# Nanobody variants against a PadR family transcriptional regulator

The surface that this nanobody covers on its target, a DNA-binding transcriptional regulator of the PadR family, is made of β-strands, neighboring loops and parts of the adjoining helices. It presents several tyrosines, some charged side chains and stretches of exposed backbone. None of the binders described here has been made or assayed, and their structures and binding outcomes are all computed.

Target sequence: MEINTQVLKGYIDTIILSLLNEGEMYGYQLANAVWERTGGNFELKEGTMYLSLKRLQANGFIESYWGGNEGGGARRKYYYILDSGKKLYDDKVKEWRLVKSLLDTFLKEGDDHDA

Starting nanobody: QVQLVETGGGLVQPGGSLRLSCTASGFTSNYNAMHWVRQAPGKGLEWLSGINQNTDNIFYADSVKGRFTISRDNAKNTLYLQMNSLQPDDTAVYFCAKGKSVVRRDAFSYWGQGTQVTVSS

Residues are numbered sequentially along each chain, not by an antibody scheme. Each design changes one binder residue in the running best, which is initially the starting nanobody.

## The CDR3 valines

The first design changes Val102 to Ile. The valine rests against target Tyr65, and its backbone hydrogen-bonds to target Glu24. The variant's predicted binding parallels the running best, so the change is not kept. Isoleucine preserves both contacts, suggesting room for an extra carbon. Binder Lys100 gains a hydrogen bond to target Asn21, and binder Arg104 a salt bridge with target Asp83, without evident benefit.

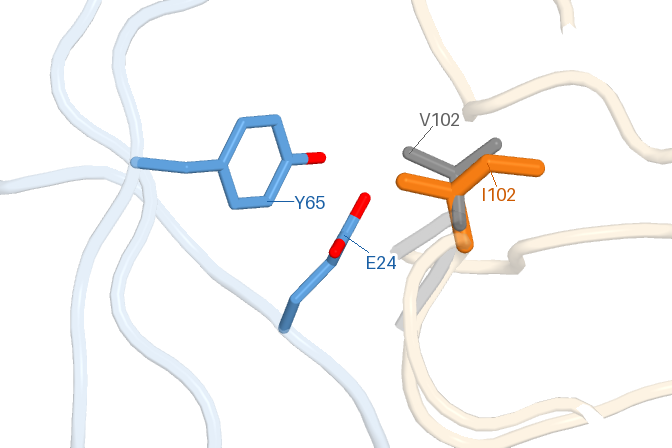
Val102 to Ile beside target Glu24 and Tyr65, with the old side chain gray, the new one orange and target residues blue. The close-ups each come from a single predicted structure, whose polar contacts are dashed; some don't hold up in repeat predictions, and the text doesn't count them.

The next change is Val103 to Ile, at a residue lying against target Tyr65 and Tyr80. The modeled interface is plausibly as stable as before, and valine stays. Isoleucine touches the same two rings, so its added bulk appears to offer little.

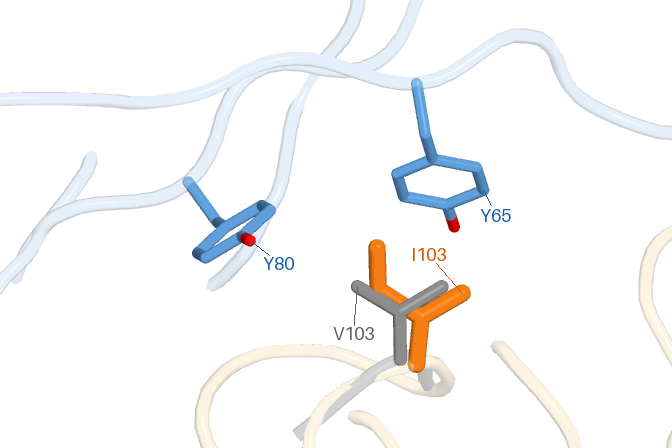
Val103 to Ile with target Tyr65 and Tyr80.

## Polar side chains across the three loops

Asn52 to Asp alters a CDR2 residue that only grazes target Glu24, Tyr65 and Tyr78. The calculations indicate that this disfavors complex formation, and it is set aside. No reliable bound arrangement emerges, although repulsion between the new carboxylate and target Glu24 is a possible cause.

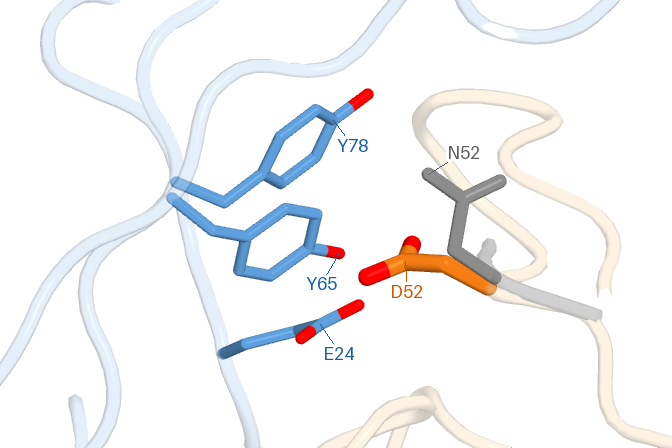
Asn52 to Asp, superimposed on the earlier pose, with target Glu24, Tyr65 and Tyr78.

Asn54 to Val replaces an amide that hydrogen-bonds to target Tyr78. Predicted binding roughly matches the running best, which remains in place. The nanobody sits differently, however, with valine against target Glu22, so this design says little about valine in the original orientation.

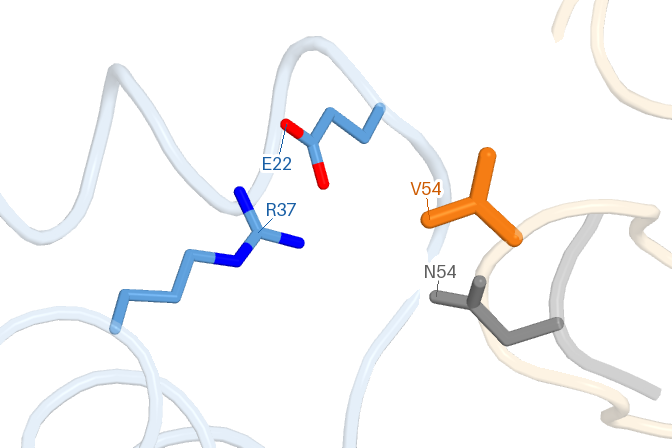
Asn54 to Val with target Glu22 and Arg37, the old binder superimposed on the new pose.

In CDR3, Ser101 to Ile replaces a residue that hydrogen-bonds to target Glu24 and nestles against both it and target Tyr80. The computed interface is plausibly less stable, and serine is retained. The variant cannot be placed with confidence. A bulky side chain with no hydroxyl may fit poorly beside the glutamate.

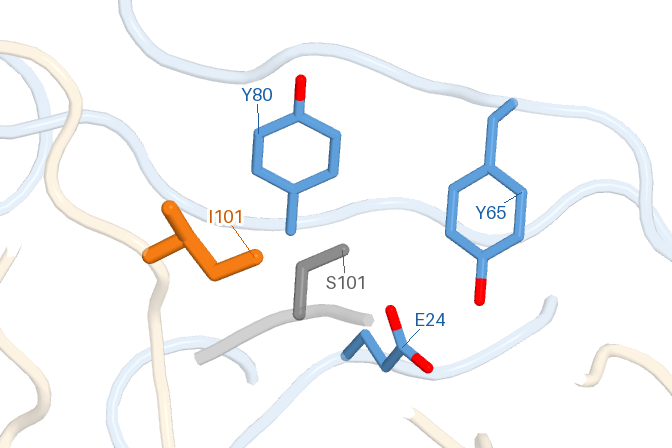
Ser101 to Ile, superimposed on the earlier pose, with target Glu24, Tyr65 and Tyr80.

In CDR1, Tyr31 to Phe takes the hydroxyl from a ring that touches target Met25 and Gln29. The calculations find this about neutral toward complex formation, and it is not adopted. Phenylalanine makes no persistent contact, and several CDR2 hydrogen bonds disappear while binder Asn57 gains one to target Tyr65. The contacts do not explain why these losses cost so little.

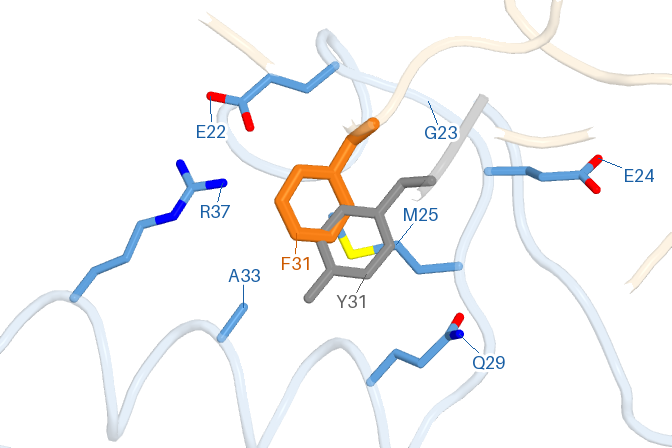
Tyr31 to Phe with nearby target residues, including Met25 and Gln29.

## CDR2 along the target's strands and loops

Asp56 to Thr changes a residue that pairs its backbone with those of target Gly68, Asn69 and Glu70, and that both touches and hydrogen-bonds to target Tyr78. The variant's predicted binding underperforms the running best, so aspartate stays. No dependable pose results. Threonine may be unable to reproduce the carboxylate's interaction with the tyrosine.

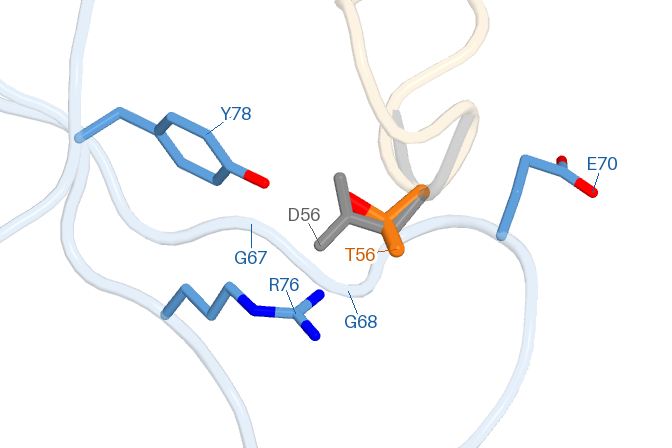
Asp56 to Thr, superimposed on the earlier pose, near target Gly68, Arg76 and Tyr78.

Asp56 to Ile places a hydrocarbon amid the same backbone pairing and contact with target Tyr78. The modeled interface is plausibly less stable, and this change is also dropped. The bound arrangement is again uncertain. Both replacements are uncharged and β-branched, so either the lost charge near target Arg76 or the altered shape could be responsible.

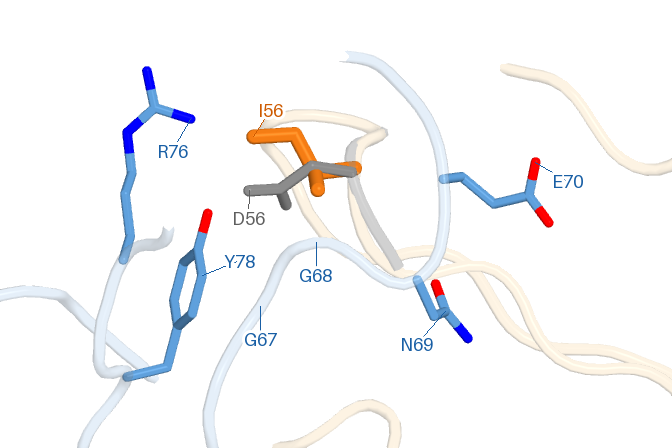
Asp56 to Ile, superimposed on the earlier pose, near target Gly68, Asn69, Arg76 and Tyr78.

Gln53 to Leu replaces a hydrogen-bond partner of target Gln29. By calculation, the change disfavors complex formation, and glutamine remains. The variant has no well-defined placement on the target, but a nonpolar side chain plausibly suits this polar neighbor less well.

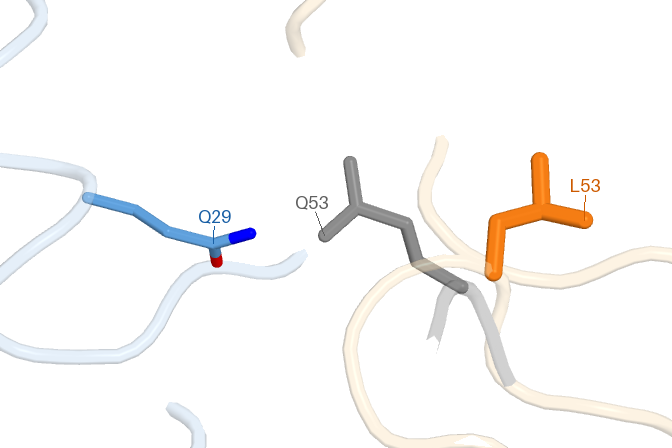
Gln53 to Leu, superimposed on the earlier pose, with target Gln29.

Asn57 to Thr alters a residue that lies against target Tyr65, Gly67 and Asn69 and hydrogen-bonds to the backbone of target Gly68. In predicted binding, the variant far outperforms the running best and takes its place. Threonine keeps the tyrosine contact and the hydrogen bond. Binder Asn52 now hydrogen-bonds to target Tyr65 and binder Lys100 touches target Ile81, while binder Gln53 loses its bond to target Gln29. The compact, branched side chain may seat CDR2 better against the tyrosine while still supplying a polar group.

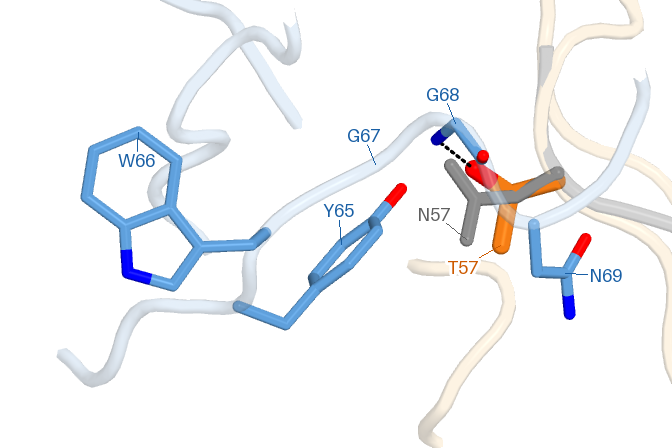
Asn57 to Thr beside the target segment from Tyr65 to Asn69.

## The flanks of CDR3 and CDR2

Arg104 to Ile changes a residue that, in the new running best, leans on target Tyr80 and forms a salt bridge with target Asp83. The computed interface is plausibly less stable, so arginine is kept. Isoleucine still touches the ring but cannot pair with the aspartate. Hydrogen bonds from binder Asn52 to target Tyr65 and from binder Lys98 to target Glu22 also vanish. Nonpolar contact alone seems insufficient here.

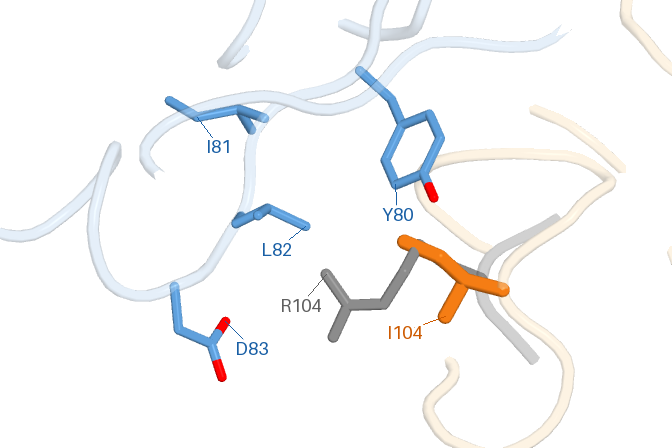
Arg104 to Ile with target Tyr80, Ile81, Leu82 and Asp83.

Thr55 to Ser trims a methyl group from a residue that only brushes target Glu70. The calculations indicate that this favors complex formation, and the design becomes the running best. Serine has no lasting target contact, but binder Gln53 now hydrogen-bonds to target Gln29 and the backbone of target Glu24, and touches target Tyr78. Binder Asp56 and Ile58 give up contacts with target Glu70. The benefit is probably indirect, arising from how the loop settles.

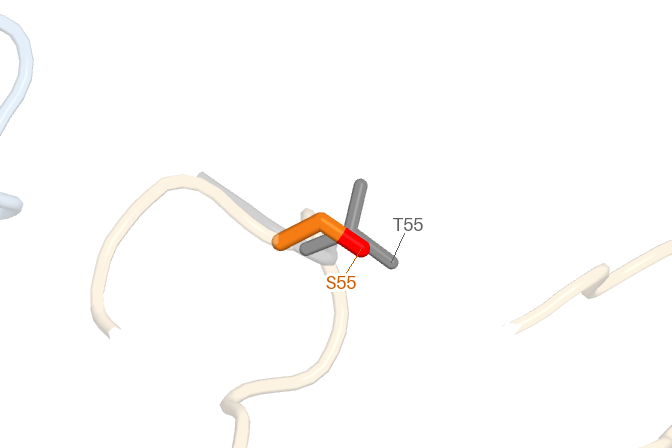
Thr55 to Ser, with no target residue close enough to be drawn.

## Around target Glu24

Gln53 to Leu is now made where the glutamine engages target Glu24, Gln29 and Tyr78. Predicted binding falls below the running best, and the change is discarded. Leucine merely skims target Gln29, although binder Asp56 and Ile58 regain their contacts with target Glu70. Both leucine designs suggest a preference for the amide, though its bond to target Gln29 is unlikely to be the whole reason, since other designs lose that bond without a net penalty.

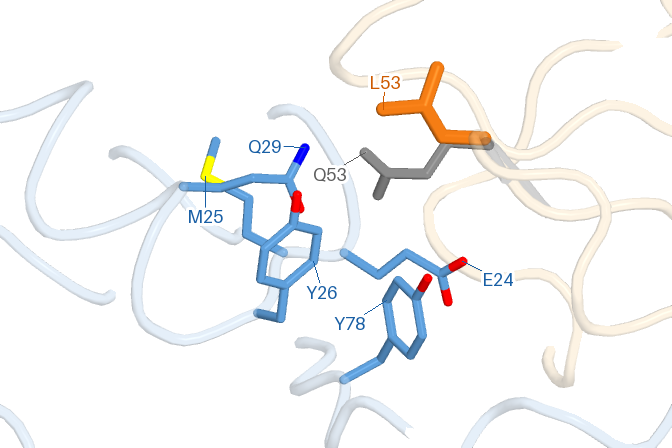
Gln53 to Leu near target Glu24, Gln29 and Tyr78.

Asn52 to Met replaces the amide that now hydrogen-bonds to target Tyr65. The modeled interface is plausibly far less stable, and asparagine stays. No trustworthy pose is found. Together with the aspartate variant, this suggests that the position needs a short, polar, uncharged side chain.

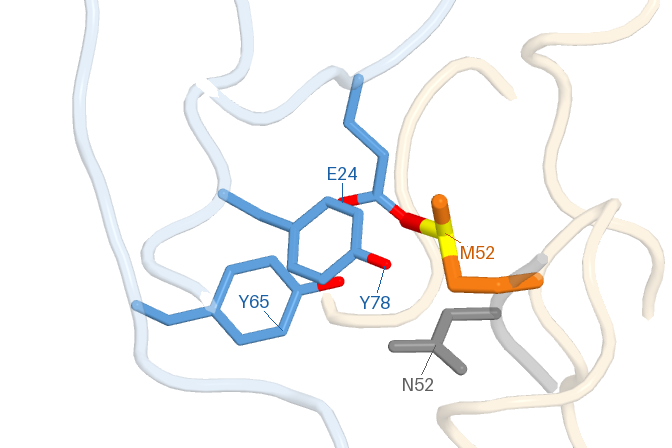
Asn52 to Met with target Glu24, Tyr65 and Tyr78.

Ser101 to Asn puts an amide where serine hydrogen-bonds to target Glu24 and touches target Tyr80. The calculations indicate that this strongly disfavors complex formation, so serine remains. Asparagine touches both residues but lacks the hydrogen bond. Although CDR1 and CDR2 gain contacts, binder Lys98, Lys100 and Arg104 lose interactions with target Glu22, Asn21 and Tyr80, respectively. As with isoleucine, a larger side chain may unseat CDR3.

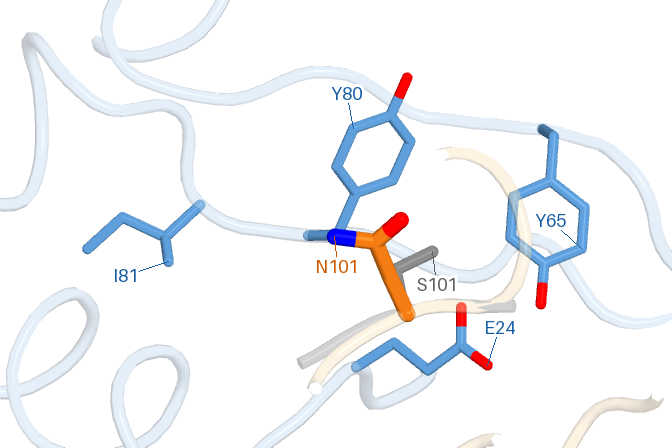
Ser101 to Asn with target Glu24, Tyr65, Tyr80 and Ile81.

## Near target Tyr78 and Gln29

Asn54 to Phe exchanges the amide bonded to target Tyr78 for an aromatic ring. The variant's predicted binding outperforms the running best, and the change is carried forward. Phenylalanine gives up the hydrogen bond and lies against target Tyr26 and Arg76. Its broad face may offer aromatic and cation–π interactions unavailable to asparagine or valine.

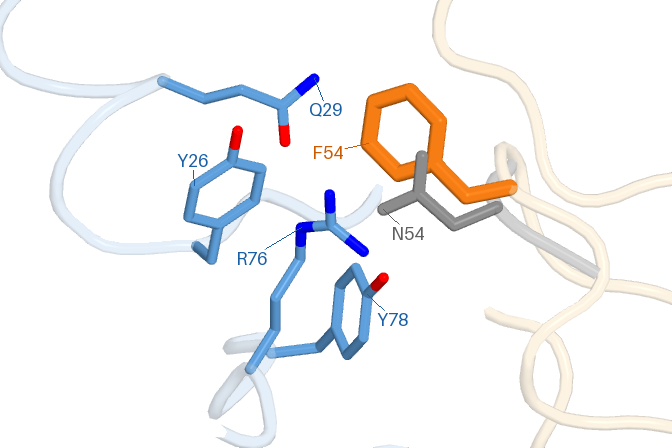
Asn54 to Phe with target Tyr26, Gln29, Arg76 and Tyr78.

Tyr31 to Glu substitutes a carboxylate for the ring resting on target Gln29. The computed interface is plausibly less stable, and tyrosine is retained. Glutamate finds no consistent partner, and binder Lys98 and Lys100 lose their bonds to the backbones of target Glu22 and Asn21. Since phenylalanine is tolerated in the starting design, the cost may come from losing the ring or adding charge near the target's glutamates.

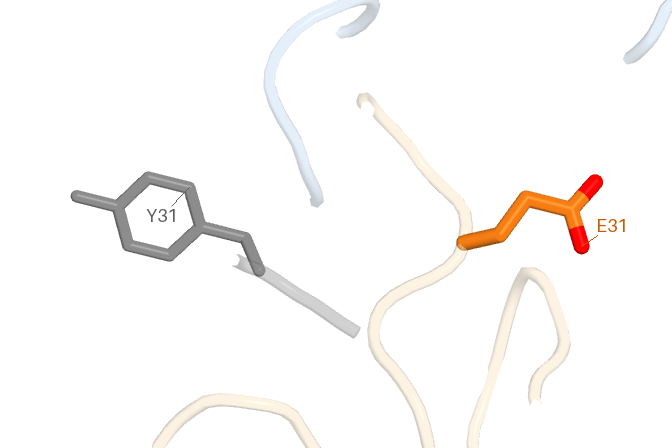
Tyr31 to Glu, the old binder superimposed on the new pose, with no target residue close enough to be drawn.

## The interface as a whole

The best design overall combines Asn57 to Thr, Thr55 to Ser and Asn54 to Phe. Its interface is modeled with confidence, and its predicted binding is far better than that of the starting nanobody.

Final nanobody: QVQLVETGGGLVQPGGSLRLSCTASGFTSNYNAMHWVRQAPGKGLEWLSGINQFSDTIFYADSVKGRFTISRDNAKNTLYLQMNSLQPDDTAVYFCAKGKSVVRRDAFSYWGQGTQVTVSS

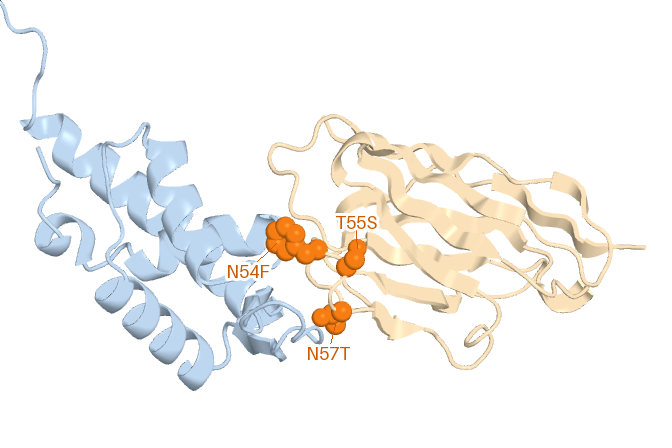
The final complex, with the target pale blue, the binder pale orange and side chains that differ from the start as orange spheres.

In CDR2, the predictions favor threonine at 57 and a neutral asparagine at 52, both engaging target Tyr65, and an aromatic ring at 54 against target Tyr26 and Arg76. They also favor glutamine at 53, a small serine at 55 and aspartate at 56, which in the final model bonds to target Tyr78 and forms a salt bridge with target Arg76.

In CDR3, they favor serine at 101 beside target Glu24 and arginine at 104 opposite target Asp83. Valine or isoleucine serves at 102 and 103 against the target's tyrosines, while binder Lys98 and Lys100, which are never varied, hold the target's backbone. In CDR1, an aromatic residue suits position 31. The predictions argue against negative charge at 31 or 52, aliphatic replacements at 53, 56 or 104 and, most strongly, larger side chains at 52 or 101.